Researcher: The target is an acetyltransferase (GNAT) family protein from Actinomycetes.

Target sequence: MAERLRGHSLFWATARLETELVGFVNVLGDGGLHAILMDTCVSPRRQGLGTGTRLVDTAAQEARRRGCRWLHVDYDPPLAAFYENGCGMSPTSAALLDLGSASKAARVSHPSHGLPGTQ

Starting minibinder: MKKKKIILGEGIELEEKEDGTYRLIFDLKDLSKKEKKKYLKFFKKIVKKYAKENKKNNLFFEVPDSLYIILTKKQFEKFKKEILKFIKEYKKK

Modelled complex:
């Protein structure tokens, strides 16, 4: 059934070097003009080779072909240069509200959204 | 740098990127099952042929019903010629 809570996935994009899977990203949608990069992962062996920027570029173009106007991503500060300079994305303000934490005043760590992520 | 999109045949697009490379898209969504198999076979043959020229960056990318490859300008000229020949031969059947 297509009614799982993450059933708003628009598509998955993969990067391959011949038969080897070296990267993937999940792209979510709101049913309208917005797409969101999630779960971006690139093989550690591919770091510094442009695999990640090409994967994001591919996801962006596919989202555009599907009618999206905006591509969003939430990333930890060390990835700012990758997304902003490498992928050409414009920074904006974003906020998180931890809906499940019982920790007192503890800040919730962001899920790992890094494009040069581990598997 | 200009974004320029070129339609080479049914379901095959080329777009010049700002960095001087080219994005080739095989959109298989509206192809018959038979046509999808022929296009996919051709695409894999071309990817394998060109992988030897730049092993580090001869990637291809998959999304549902579409395949993407990033080409250098040199590869673009070779791919364009081979793609047009492929399309011409299949249209004659």

Modeller: All the structures and outcomes here are a model's predictions, unverified by measurement.

Researcher: The first step swaps the binder's aspartate 27 to asparagine and phenylalanine 61 to valine. Should it keep, gain or lose binding?

Modeller: It is predicted to lose heavily, with no reliable bound arrangement. Asp27 originally forms a salt bridge with target Arg65, while Phe61, on the fourth strand, nestles against target Ala15, Arg54, Leu55 and Thr58. Losing the charge or the ring could be responsible. The starting design remains the template, our best so far.

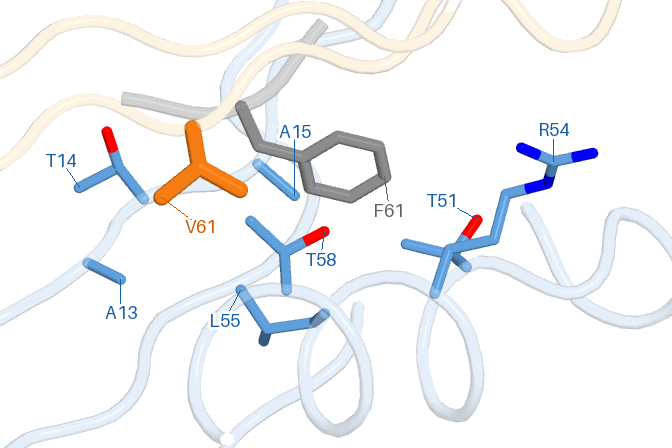
Phenylalanine 61 to valine near target Ala15, Arg54, Leu55 and Thr58, with old side chains gray, new ones orange and target residues blue. Only one of the repeated predictions is pictured each time, with dashes for its possible hydrogen bonds; the text follows the consensus of the predictions, so the two can differ.

Researcher: Take glutamate 15 to methionine, alanine 51 to asparagine and isoleucine 70 to leucine: better, worse or a tie?

Modeller: Worse, as modelled. Leu70 reaches target Arg54, and Asn51, like alanine, only grazes target Glu18. Uncharged Met15 gives up the second strand's salt bridge to target Arg64, a possible cost.

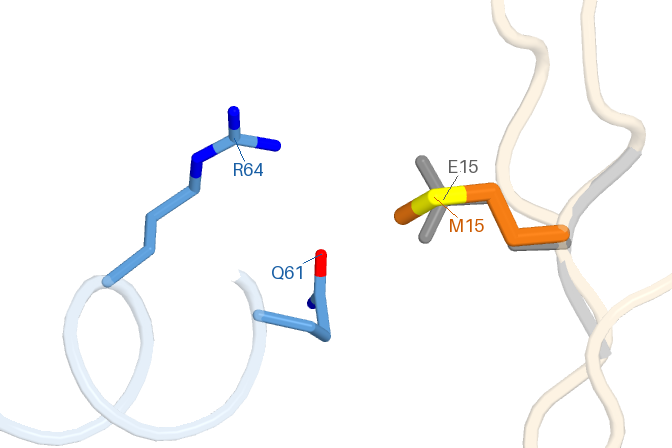
Glutamate 15 to methionine, with target Gln61 and Arg64.

Researcher: How do alanine 51 to tyrosine, phenylalanine 60 to tyrosine and valine 63 to threonine affect affinity?

Modeller: Predicted affinity increases, and this becomes the template. Tyr51 reaches from the helix to target Leu17 and Glu18. Tyr60 keeps its backbone pairing with target Arg16 and adds a hydrogen bond to the target's Glu18 backbone, as its hydroxyl allows. Thr63 loses target Phe11, while binder Asp65 gains a salt bridge to target Arg66. No single swap can take the credit.

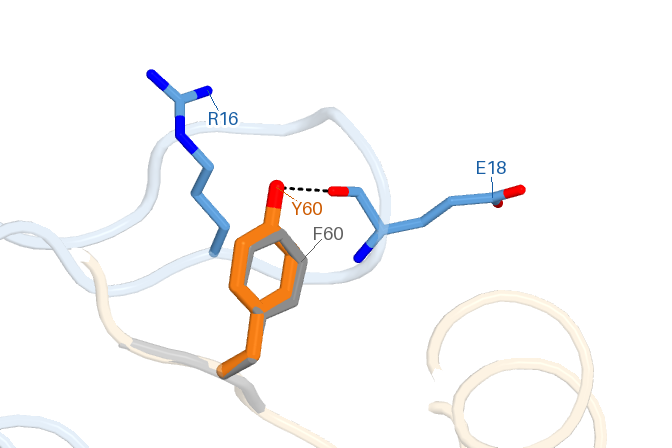
Phenylalanine 60 to tyrosine, with target Arg16 and Glu18.

Researcher: Do tyrosine 68 to valine and isoleucine 70 to phenylalanine weaken binding?

Modeller: No, predicted binding looks unaffected, so the template stays. On the fifth strand, Tyr68 lies against target Thr58 and Gln61 and hydrogen bonds to target Glu62 and Arg65; valine merely brushes Thr58. Phe70 newly covers target Arg54 and Asp57, perhaps compensating.

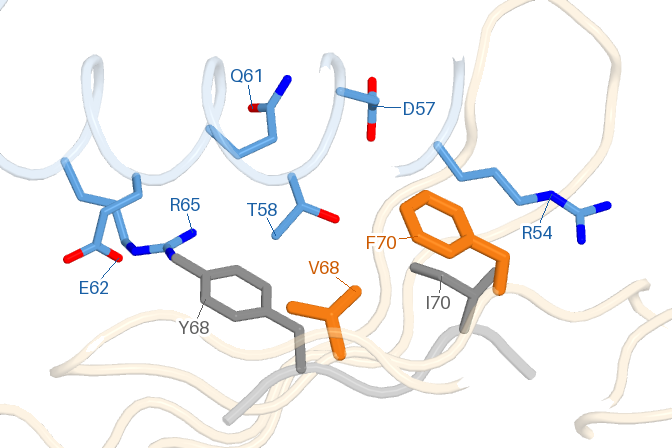
Tyrosine 68 to valine and isoleucine 70 to phenylalanine, with target Arg54, Asp57, Thr58, Gln61, Glu62 and Arg65.

Researcher: How do lysine 17 to arginine, isoleucine 25 to lysine and lysine 56 to glutamate stack up against the template?

Modeller: Behind it, by prediction. Arg17 loses the salt bridge to target Asp57, and Glu56 the hydrogen bond to target Arg46. Where Ile25 rests against target Arg65, lysine brings a like charge that probably repels it.

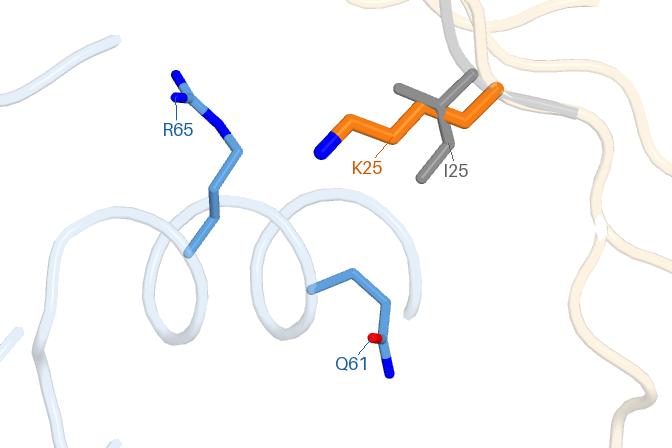
Isoleucine 25 to lysine, with target Gln61 and Arg65.

Researcher: With lysine 56 to glutamate, leucine 59 to isoleucine and tyrosine 68 to valine, does binding drop?

Modeller: Yes, it is predicted to drop. Ile59 keeps target Leu17 and Thr51 and adds Ala15 and Arg16. But Glu56 lets go of target Arg46, and Val68 sheds most of tyrosine's contacts, which may outweigh that.

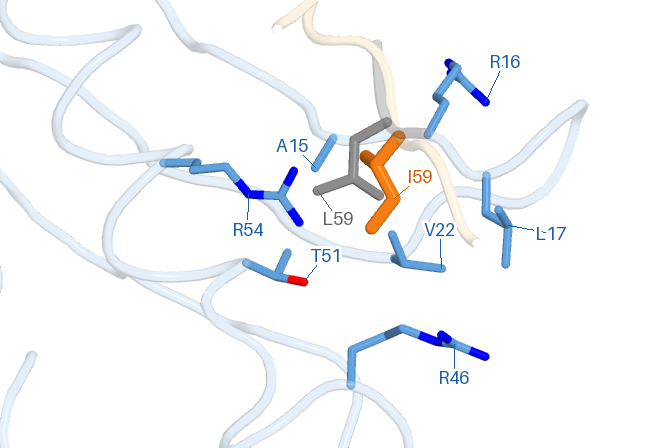
Leucine 59 to isoleucine, with target Ala15, Arg16, Leu17 and Thr51.

Researcher: Would serine 66 to methionine with isoleucine 70 to phenylalanine keep, gain or lose binding?

Modeller: It is expected to keep it, leaving the template unchanged. Met66 trades a hydrogen bond to target Arg65 for packing. Phe70 again meets target Arg54 and Asp57, but Tyr68 loses its hydrogen bond to target Glu62. These changes may cancel.

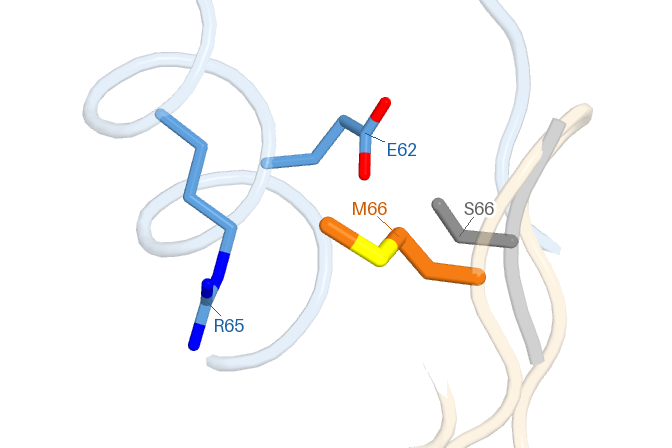
Serine 66 to methionine, with target Glu62 and Arg65.

Researcher: Better, worse or a tie for arginine 23 to glutamine with tyrosine 68 to phenylalanine?

Modeller: Worse, in the prediction. On the third strand, Arg23 pairs with target Asp57 and leans on Gln61; glutamine hardly reaches either. Phe68 still packs against target Thr58 and Gln61 but, lacking the hydroxyl, cannot hydrogen bond to target Glu62 or Arg65. Either loss could matter.

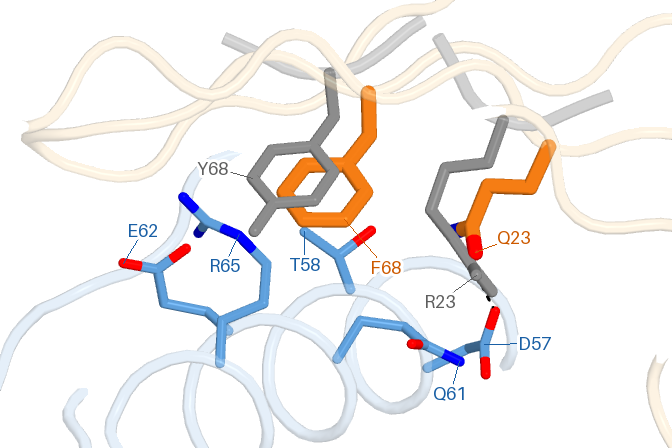
Tyrosine 68 to phenylalanine and arginine 23 to glutamine, with target Asp57, Thr58, Gln61, Glu62 and Arg65.

Researcher: What do glutamate 15 to arginine and lysine 17 to arginine do to affinity?

Modeller: Nothing discernible is predicted, and the template stands. Arg15 settles against target Gln61, which glutamate only skims in this template. Arg17 again forfeits the salt bridge to target Asp57, so that pairing seems dispensable here.

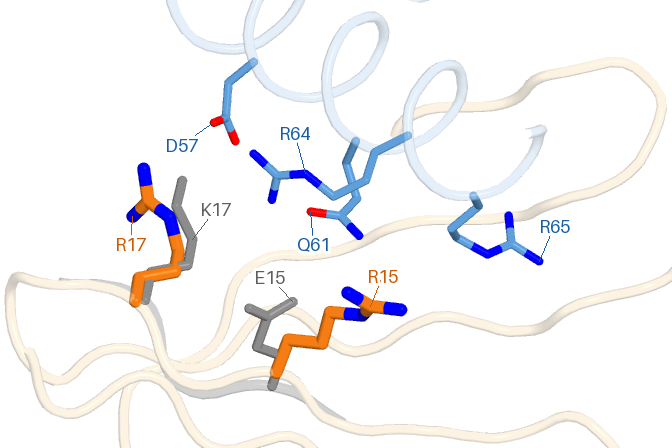
Glutamate 15 and lysine 17 each swapped to arginine, with target Asp57, Gln61, Arg64 and Arg65.

Researcher: Do asparagine 58 to serine and leucine 59 to alanine weaken binding?

Modeller: No, modelled binding looks unaffected, and neither is adopted. Loop position 58 only grazes target Arg16 and Leu17 either way. Ala59 gives up leucine's packing against target Leu17 and Thr51, and the contacts don't explain why that is tolerated.

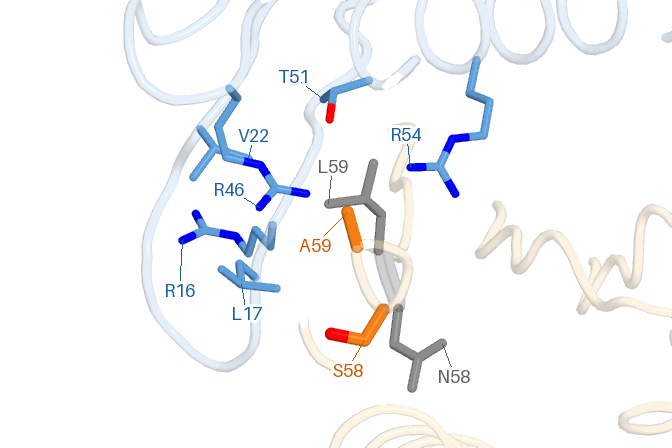
Leucine 59 to alanine and asparagine 58 to serine, with target Arg16, Leu17 and Thr51.

Researcher: Where do isoleucine 25 to serine and lysine 55 to tyrosine stand against the template?

Modeller: They are predicted to fall behind. Small, polar Ser25 loses isoleucine's contact with target Arg65, the more evident cost. In the loop, Tyr55 just exchanges a glancing touch on target Leu17 for one on Arg46.

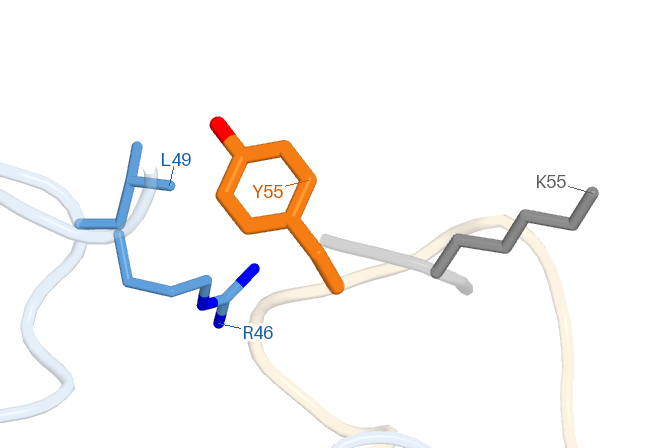
Lysine 55 to tyrosine, with target Arg46 and Leu49.

Researcher: Does binding drop with tyrosine 51 to aspartate and tyrosine 68 to valine?

Modeller: Yes, computed binding drops. Asp51 leaves target Leu17 and Glu18, plausibly because it is short and shares the glutamate's charge. Val68 retains only target Thr58, and binder Lys56 loses its hydrogen bond to target Arg46.

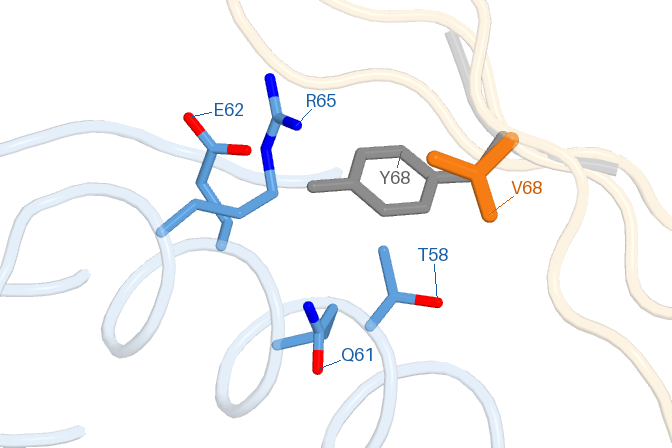
Tyrosine 68 to valine, with target Thr58, Gln61, Glu62 and Arg65.

Researcher: Should leucine 40 to glutamate with tyrosine 51 to lysine keep, gain or lose binding?

Modeller: It is predicted to keep it, and the template stays. Helix position 40 makes no lasting target contact either way. Lys51 loses target Leu17 but forms a salt bridge with target Glu18, suggesting that an opposite charge can stand in for the ring.

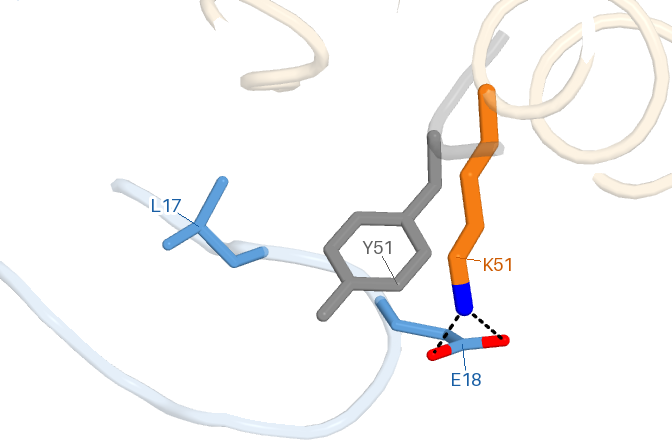
Tyrosine 51 to lysine, with target Leu17 and Glu18.

Researcher: Take aspartate 65 to glutamate and tyrosine 68 to leucine: better, worse or a tie?

Modeller: Worse, as computed. Glu65 preserves the loop's salt bridge to target Arg66 but brings its negative charge near target Glu62. Leu68 scarcely reaches target Thr58 and Gln61 and loses tyrosine's hydrogen bonds. Both may contribute.

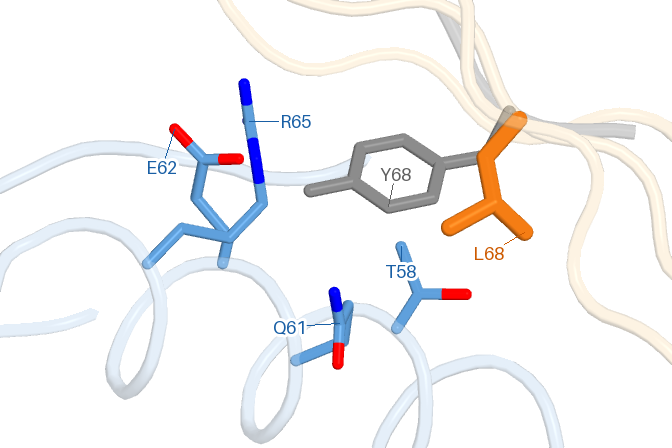
Tyrosine 68 to leucine, with target Thr58, Gln61, Glu62 and Arg65.

Researcher: How do arginine 23 to methionine and isoleucine 70 to phenylalanine affect affinity?

Modeller: Modelled affinity increases, giving a new template. Met23 replaces the salt bridge with packing against target Asp57 and Gln61. Phe70 covers target Arg54 and Asp57, where isoleucine has no stable contact. Binder Asp19 and Thr21 also engage target Arg54, though Lys17 loses its salt bridge. Phe70 only tied with its earlier partners, so the combination may matter.

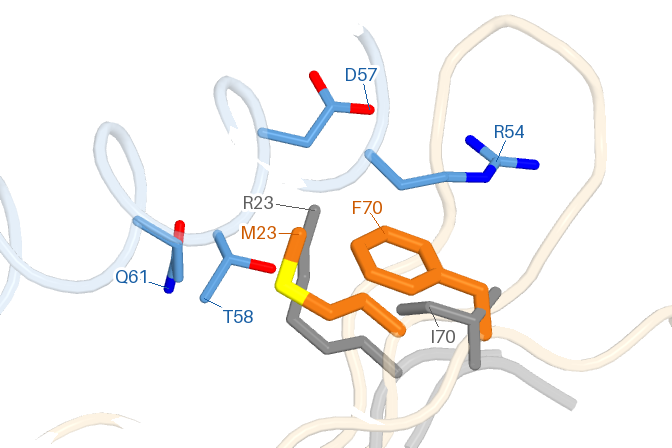
Arginine 23 to methionine and isoleucine 70 to phenylalanine, with target Arg54, Asp57, Thr58 and Gln61.

Researcher: Do glutamate 13 to tryptophan, lysine 56 to serine and glutamate 62 to phenylalanine weaken binding?

Modeller: No, predicted binding is about the same, and none carries forward. Trp13 and Phe62 trade salt bridges for packing, against target Arg65 and Arg16 respectively. Phe62 also touches target Thr14 and Leu21 and keeps the backbone pairing with Thr14. That added surface may offset the lost charges and Ser56's release of target Arg46.

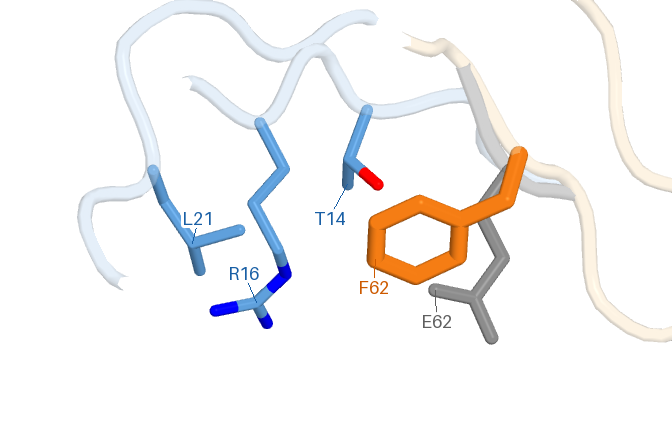
Glutamate 62 to phenylalanine, with target Thr14, Arg16 and Leu21.

Researcher: How do lysine 3 to glycine, glutamate 13 to arginine and glutamate 62 to aspartate compare with the template?

Modeller: Roughly level in the model, so the template holds. Gly3 removes a like charge near target Arg64, while Arg13 introduces one beside target Arg65, perhaps evening things out. Asp62 keeps the backbone pairing and the salt bridge to target Arg16, adding a hydrogen bond to target Thr14.

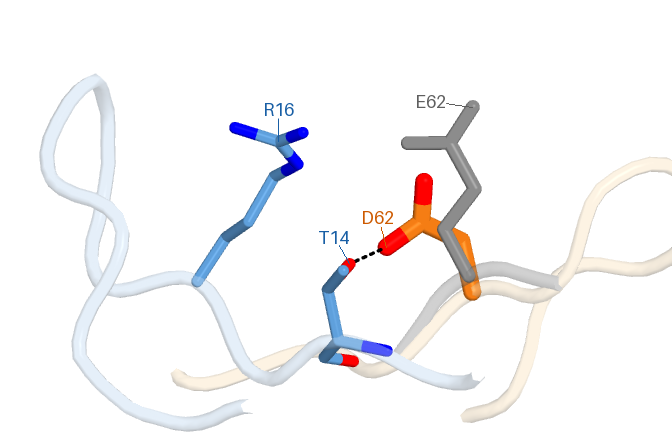
Glutamate 62 to aspartate, with target Thr14 and Arg16.

Researcher: With aspartate 19 to proline and asparagine 58 to alanine, does binding drop?

Modeller: No, it is predicted to climb, and this becomes the template. Pro19 loses the salt bridge to target Arg54, but binder Glu18 takes it over, and Lys17 regains target Asp57. Ala58, like asparagine, only skims target Arg16 and Leu17. The new side chains' contacts don't explain the gain; altered loop shape might.

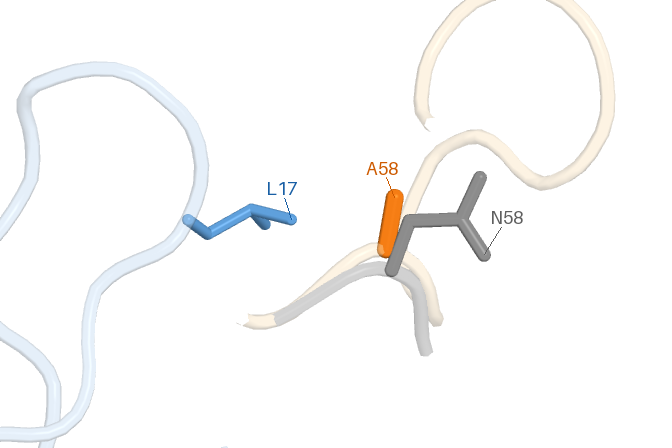
Asparagine 58 to alanine, with target Leu17.

Researcher: Should proline 19 to aspartate with lysine 55 to proline keep, gain or lose binding?

Modeller: It is expected to keep it, so the template stays. Asp19 reclaims target Arg54 from binder Glu18, and Pro55, like lysine, just brushes target Leu17. The two acids seem interchangeable as partners for that arginine, and proline at 19 looks inessential.

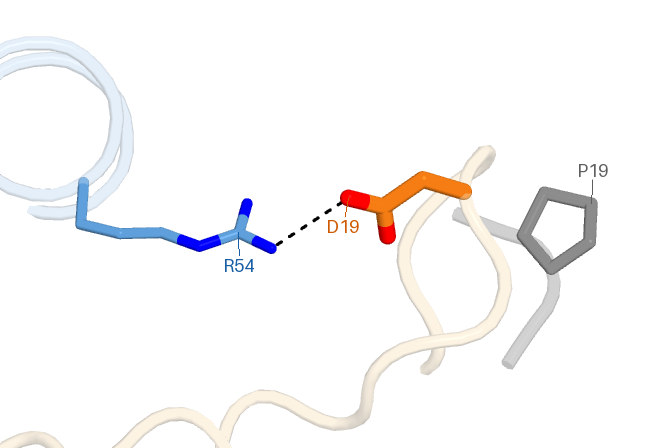
Proline 19 to aspartate, with target Arg54.

Researcher: Which design comes out best, and what does this target want?

Modeller: The template carrying Pro19, Met23, Tyr51, Ala58, Tyr60, Thr63 and Phe70, whose predicted binding is far better than the start's: MKKKKIILGEGIELEEKEPGTYMLIFDLKDLSKKEKKKYLKFFKKIVKKYYKENKKNALYFETPDSLYIFLTKKQFEKFKKEILKFIKEYKKK

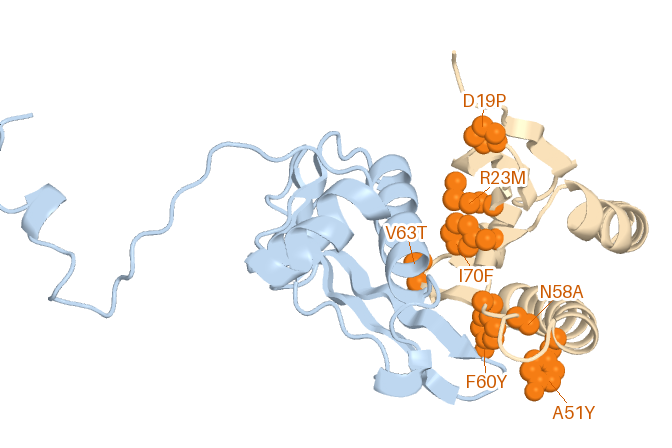
The whole final complex, target pale blue and binder pale orange, with side chains that differ from the start as orange spheres.

Modeller: The predictions favor a binder strand whose positions 60 and 62 pair through the backbone with target Arg16 and Thr14. The side chain at 62 can vary, while the best design has tyrosine at 60 and keeps Phe61 between the target's strand and helix.

Along that helix, they favor Tyr68, whose ring and hydroxyl both find partners, and Met23 together with Phe70. Position 25 appears to suit a hydrophobic side chain, and 51 a tyrosine or lysine that reaches target Glu18. Binder acids complement the target's arginines: 18 or 19 for Arg54, 27 for Arg65 and 65 for Arg66.

They count most strongly against shrinking Phe61 while neutralizing Asp27. Lysine or serine at 25, aspartate at 51, glutamate at 56 and replacements for Tyr68 also look best avoided, though each is seen only alongside other swaps.